Mutating a minibinder against a Pseudomonas CoA-binding protein

The site on this CoA-binding protein from Pseudomonas aeruginosa mixes nonpolar side chains with charged ones, notably arginines. A binder, here a helical protein of 94 residues, has to fit that uneven surface and make up for the water it displaces. Nothing is tested at the bench: the structures and all effects on binding are a model's predictions.

Target sequence: MSANHSQQLIDAPRFASLTPLIEPRSVAVIGASSDPTRIGGRPIAYMLRHGYAGQILPVNPNRAEIQGLPAFASVAELPQAPDVAIVAVPAPQVLETVRALGRQGARSAIVFSSGFSEVGEAGAAMQDAVVAAAREYGMRLLGPSAL

Starting binder: SDEEEERRRAALIMMEILRDLLQAAKEGDVDQMIEDLGVFRLLFKIFIGGDPDEEAERLMNEIIALIKSGDPDKEEAVKVAEKLIELVEDMLRQ

At the start, the binder's first helix lies along target Ile39, Phe112 and Leu142, and its second reaches target Pro43, Met47 and Ile110. Binder carboxylates pair with target Arg42, Arg107 and Arg140. Each trial mutates the running best, initially this design, and is compared with it.

Trial 1 combines Leu37Asp and Ile46Val in the second helix, and predicted affinity falls sharply. Ile46 packs against target Pro43 and Met47, while Leu37 has no steady partner on the target. The mutant yields no reliable pose, so its contacts cannot be read. Valine may be too short, or aspartate may disturb the binder's own packing. Both are discarded.

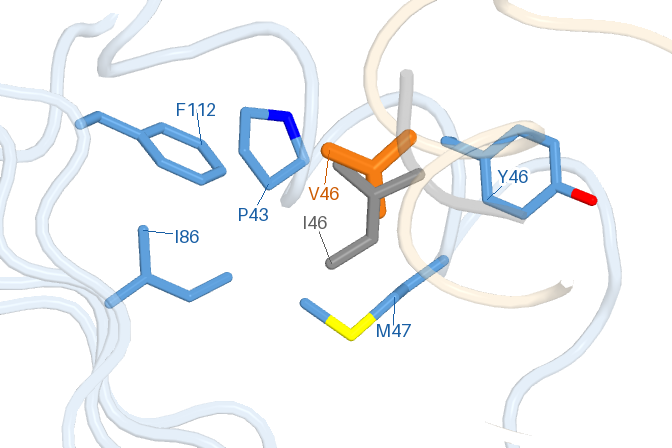
Ile46Val near target Pro43, Tyr46 and Met47, with the old side chain gray, the new one orange and target residues blue. Here and below, any dashes link polar atoms that lie close in one sampled model; a bond that most other predictions lack is treated as absent in the text.

Trial 2 makes Ile64Leu in the third helix, and the modelled interaction gets stronger. Isoleucine has no lasting target contact, whereas leucine settles against target Leu9, Leu18, Thr19 and Ile22. The two are isomers, so shape is the likely reason: leucine branches farther from the backbone. Binder Asp31 and Ile34 also pick up target Ser6. This becomes the running best.

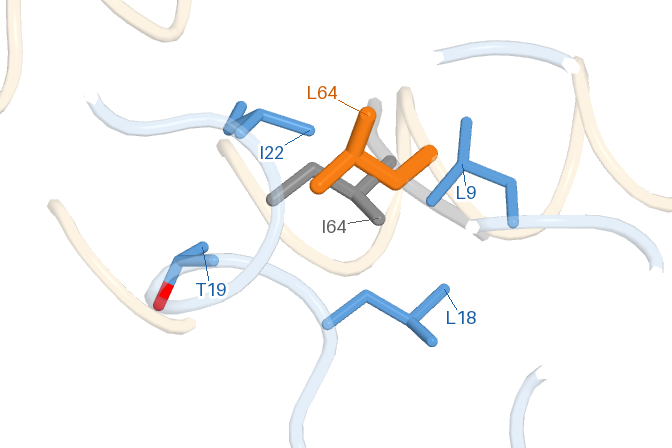
Ile64Leu with target Leu9, Leu18, Thr19 and Ile22, the old binder overlaid on the new pose.

In trial 3, Ile46Gln is predicted to be severely damaging. Isoleucine touches target Pro43, Met47 and Ile86; glutamine keeps Pro43 and adds Tyr46 but loses the other two, and the pose shifts. A polar amide probably pays to shed its water in this greasy patch and gets little back. Ile46 stays.

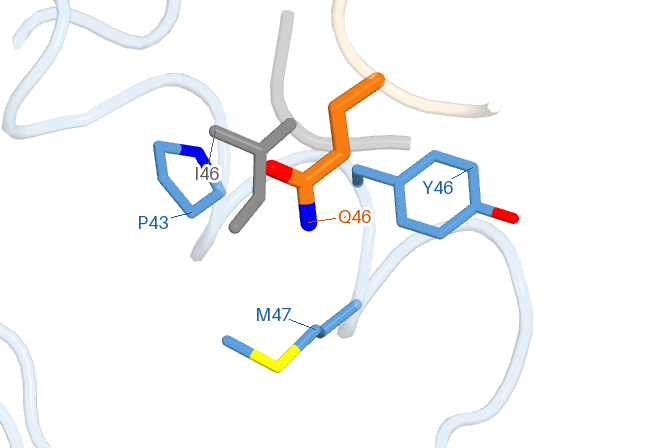
Ile46Gln with target Pro43, Tyr46 and Met47, the old binder overlaid on the new pose.

Trial 4 brings Arg9His, Glu16Gln, Lys45Asn and Glu57Tyr, and predicted affinity holds about level. His9 keeps target Phe112 but not Ser114, and Gln16 reproduces glutamate's contacts with target Leu142 and Gly143. Asn45 trades a salt bridge to target Glu23 for a hydrogen bond to Tyr46, while Tyr57 lets go of target Thr19. The pose shifts, and gains may offset losses. None is kept.

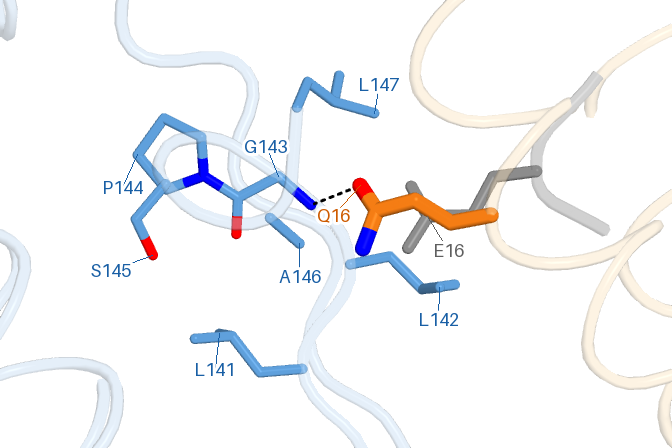
Glu16Gln beside target Leu142, Gly143 and Pro144.

Glu6Asp, in trial 5, is predicted to be tolerated. The shorter acid still touches target Ile39 but loses Phe112 and the salt bridge to Arg42, which suggests that this ion pair adds little. The running best is unchanged.

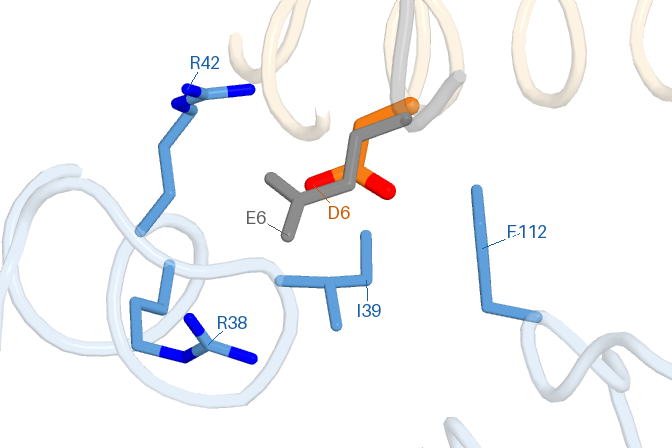
Glu6Asp with target Ile39, Arg42 and Phe112.

Trial 6 joins Glu6Gln, Arg9Gln, Glu16Gln and Val39Leu, a set predicted to boost binding. Gln6 swaps the salt bridge for hydrogen bonds to target Arg42 and the Thr37 backbone. Gln9 keeps target Phe112, exchanges Ser114 for Pro144 and hydrogen-bonds to Ser113. Leu39 packs against target Val84, which valine only grazes, while Gln16 loses its steady contacts. Amides can both donate and accept hydrogen bonds, which may suit these target loops, but no single mutation can be credited. All four are carried forward.

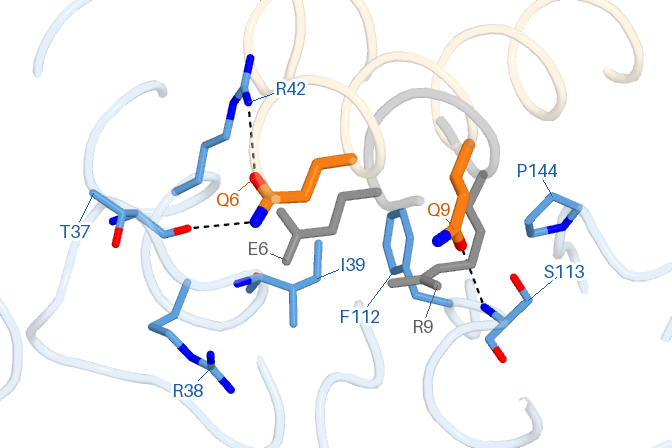
Arg9Gln and Glu6Gln among target Thr37, Ile39, Arg42, Phe112, Ser113 and Pro144.

With Leu43Phe and Ile46Phe, trial 7 ranks worse. Phe43 adds target Phe112 to its Ile110 contact, and Phe46 adds target Val27 and Ile86 to Pro43 and Met47. Elsewhere, binder Glu35 loses its salt bridge to target Arg140. The extra packing does not explain the decline, though two rigid rings may fit awkwardly. Both are dropped.

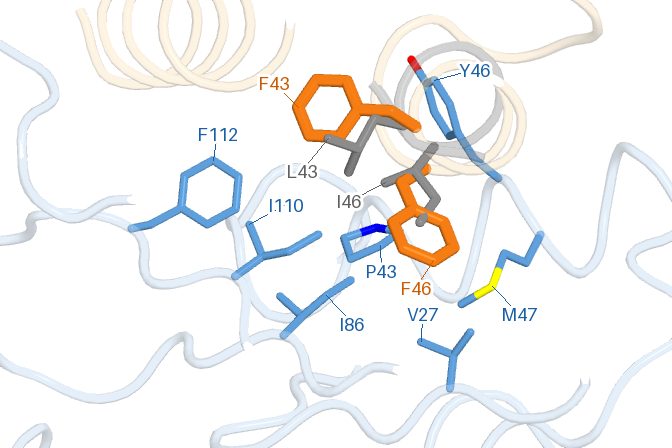
Ile46Phe and Leu43Phe with target Val27, Pro43, Met47, Ile86, Ile110 and Phe112.

Trial 8 tests Phe47Asp, and the modelled interaction gets weaker. The ring lies against target Ile39, Pro43 and Phe112; aspartate gives these up for a salt bridge to Arg42. The ion pair apparently cannot replace the nonpolar cover, and Phe47 is retained.

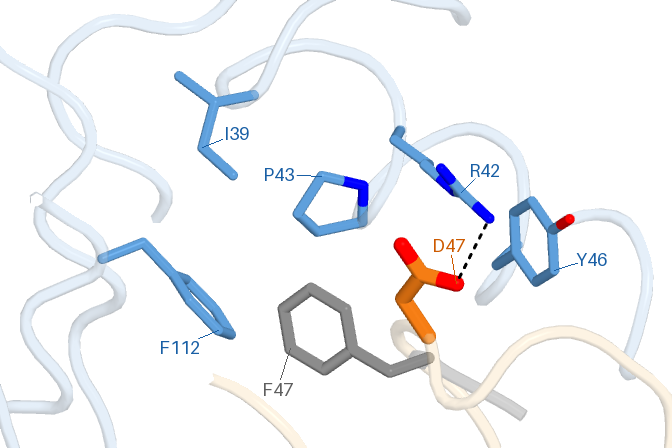
Phe47Asp with target Ile39, Arg42, Pro43 and Phe112.

Trial 9 introduces Gln6Trp, Arg41Asn, Ile48Met and Gly49His, with little change in predicted affinity. Trp6 rests on target Ile39 and Arg42 without glutamine's hydrogen bonds. Asn41 loses arginine's bonds to target Thr19 and Glu23, Met48 has no steady partner, and His49 gains a hydrogen bond to target Arg42. These edge positions seem adaptable, and the running best stands.

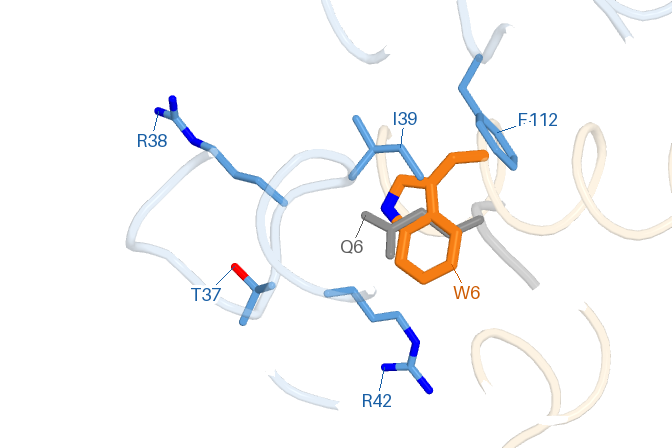
Gln6Trp near target Thr37, Ile39 and Arg42.

In trial 10, Gln6Arg and Phe47His together are predicted to diminish binding. Arg6 loses glutamine's hydrogen bonds and sets a positive charge beside target Arg42. His47 keeps target Phe112 but not Ile39 or Pro43. Repulsion, reduced packing or both could be responsible. Neither mutation is kept.

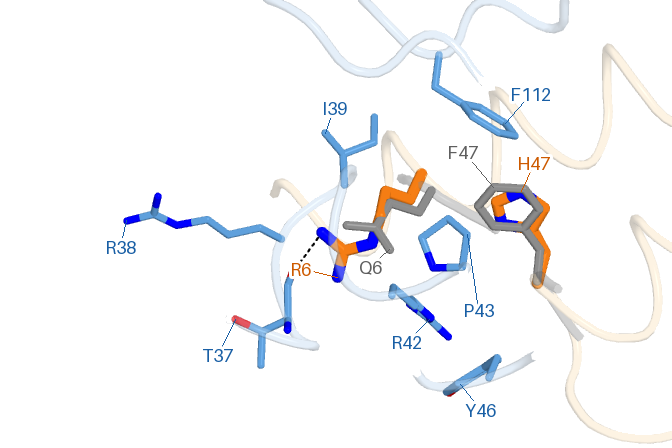
Phe47His and Gln6Arg around target Ile39, Arg42, Pro43 and Phe112.

Trial 11 applies Glu35Gln, Asp36Pro, Gly38Tyr and Leu64Met, and predicted affinity falls. The two acids' salt bridges to target Arg107 and Arg140 disappear, and Met64 leaves target Leu18, Thr19 and Ile22. Tyr38 gains packing on target Pro24, but the pose shifts. Proline may also distort the second helix, so the cause is unresolved. The set is rejected.

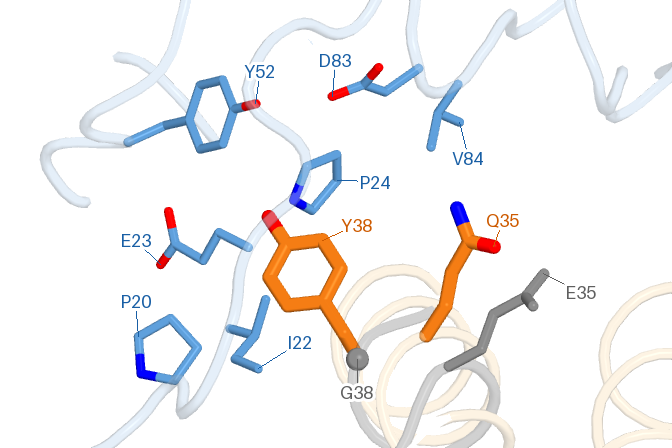
Gly38Tyr and Glu35Gln near target Glu23, Pro24 and Val84.

Trial 12 reverses a charge with Glu35Arg, and the design ranks about the same. Glutamate pairs with target Arg107 and Arg140 and hydrogen-bonds to Ser108, whereas arginine holds on to nothing. Those bonds appear dispensable, making the loss of Glu35 an unlikely sole cause in trial 11. Glu35 remains.

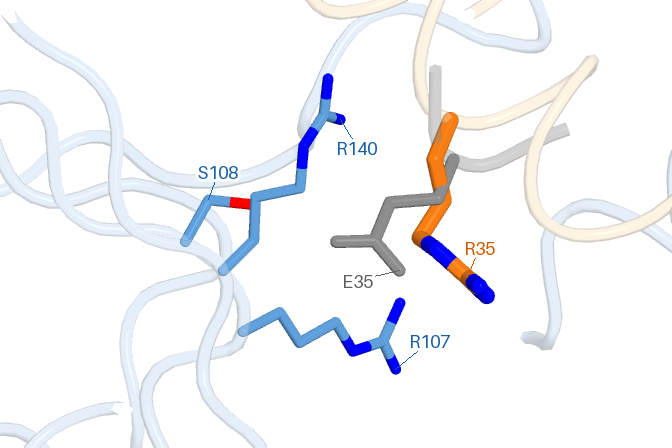
Glu35Arg with target Arg107, Ser108 and Arg140.

Leu37Asn follows in trial 13, and the modelled interaction gets much weaker. Leucine now touches target Ile22; asparagine has no steady contact, and the pose shifts. One lost contact hardly explains so large a drop. Taken with trial 1, it suggests that a nonpolar residue here supports the binder's own helix packing. Leu37 stays.

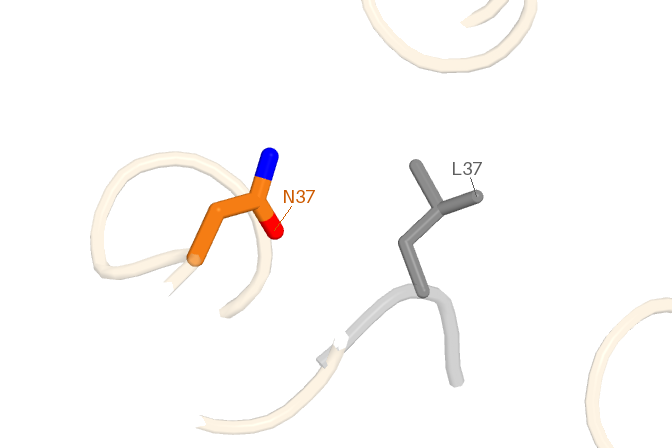
Leu37Asn, with the old binder overlaid on the new pose and no target residue near enough to draw.

In trial 14, Arg41Ala and Lys45Thr are predicted to be tolerated. Both salt bridges to target Glu23 go, along with Arg41's hydrogen bond to target Thr19. Thr45 keeps target His50 and exchanges Tyr52 for Phe15. As in trials 4 and 9, pairing with Glu23 looks optional, perhaps because water competes well for it. The pair is not adopted.

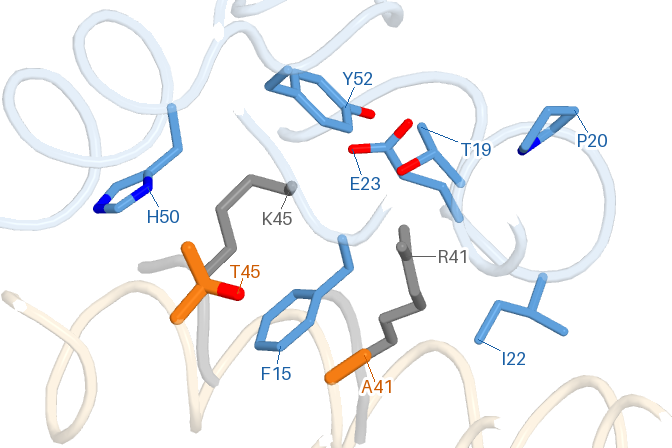
Lys45Thr and Arg41Ala near target Phe15, Thr19, Glu23 and His50.

Trial 15 pairs Ile46Met with Glu82Arg, and predicted affinity rises. Met46 keeps target Pro43 and Met47, adds Tyr46 and Ile86, and hydrogen-bonds through its backbone to target Arg42. Position 82, in the fourth helix, has no steady target contact before or after. Flexible, nonpolar methionine is therefore the likelier contributor, although it is not tested alone. Both are kept.

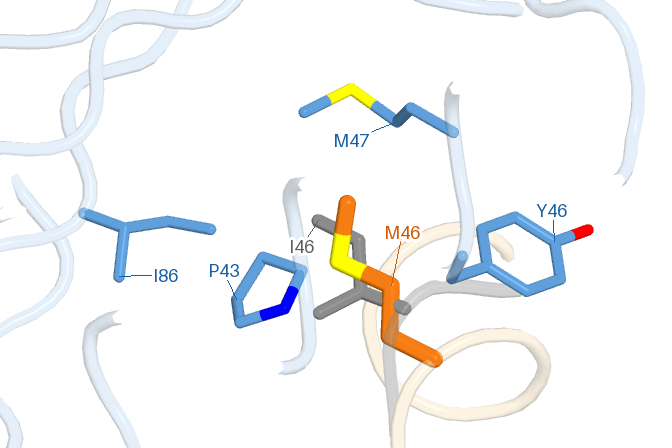
Ile46Met with target Pro43, Tyr46, Met47 and Ile86.

The best design overall carries Glu6Gln, Arg9Gln, Glu16Gln, Val39Leu, Ile46Met, Ile64Leu and Glu82Arg. It ranks far better than the start, and its interface is predicted with confidence.

Final binder: SDEEEQRRQAALIMMQILRDLLQAAKEGDVDQMIEDLGLFRLLFKMFIGGDPDEEAERLMNEILALIKSGDPDKEEAVKVARKLIELVEDMLRQ

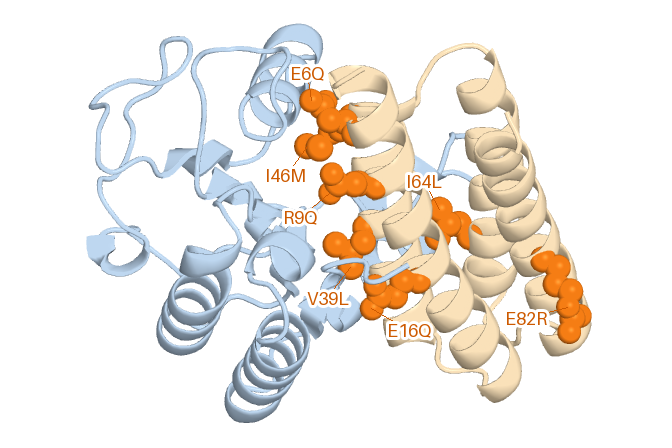
The whole final complex, target pale blue and binder pale orange, with side chains that differ from the start as orange spheres.

The predictions favor well-fitted nonpolar side chains at the heart of this interface. On the binder, that means phenylalanine at 47 against target Pro43 and Phe112, a flexible residue such as methionine at 46 against target Pro43, Met47 and Ile86, and leucine at 64 against target Leu9, Leu18 and Ile22. Leucine at 37 appears important despite its limited contact, and binder Ile13, Leu39 and Leu43 cover the target's strands. Glutamines at 6 and 9 suit the target's loops, though they are favored only as part of a group.

Salt bridges from binder positions 6, 35, 41 and 45 seem replaceable. The predictions argue against polar residues at 37, 46 and 47 and, less certainly, against phenylalanines at both 43 and 46, proline at 36, or a positive charge at 6 beside target Arg42.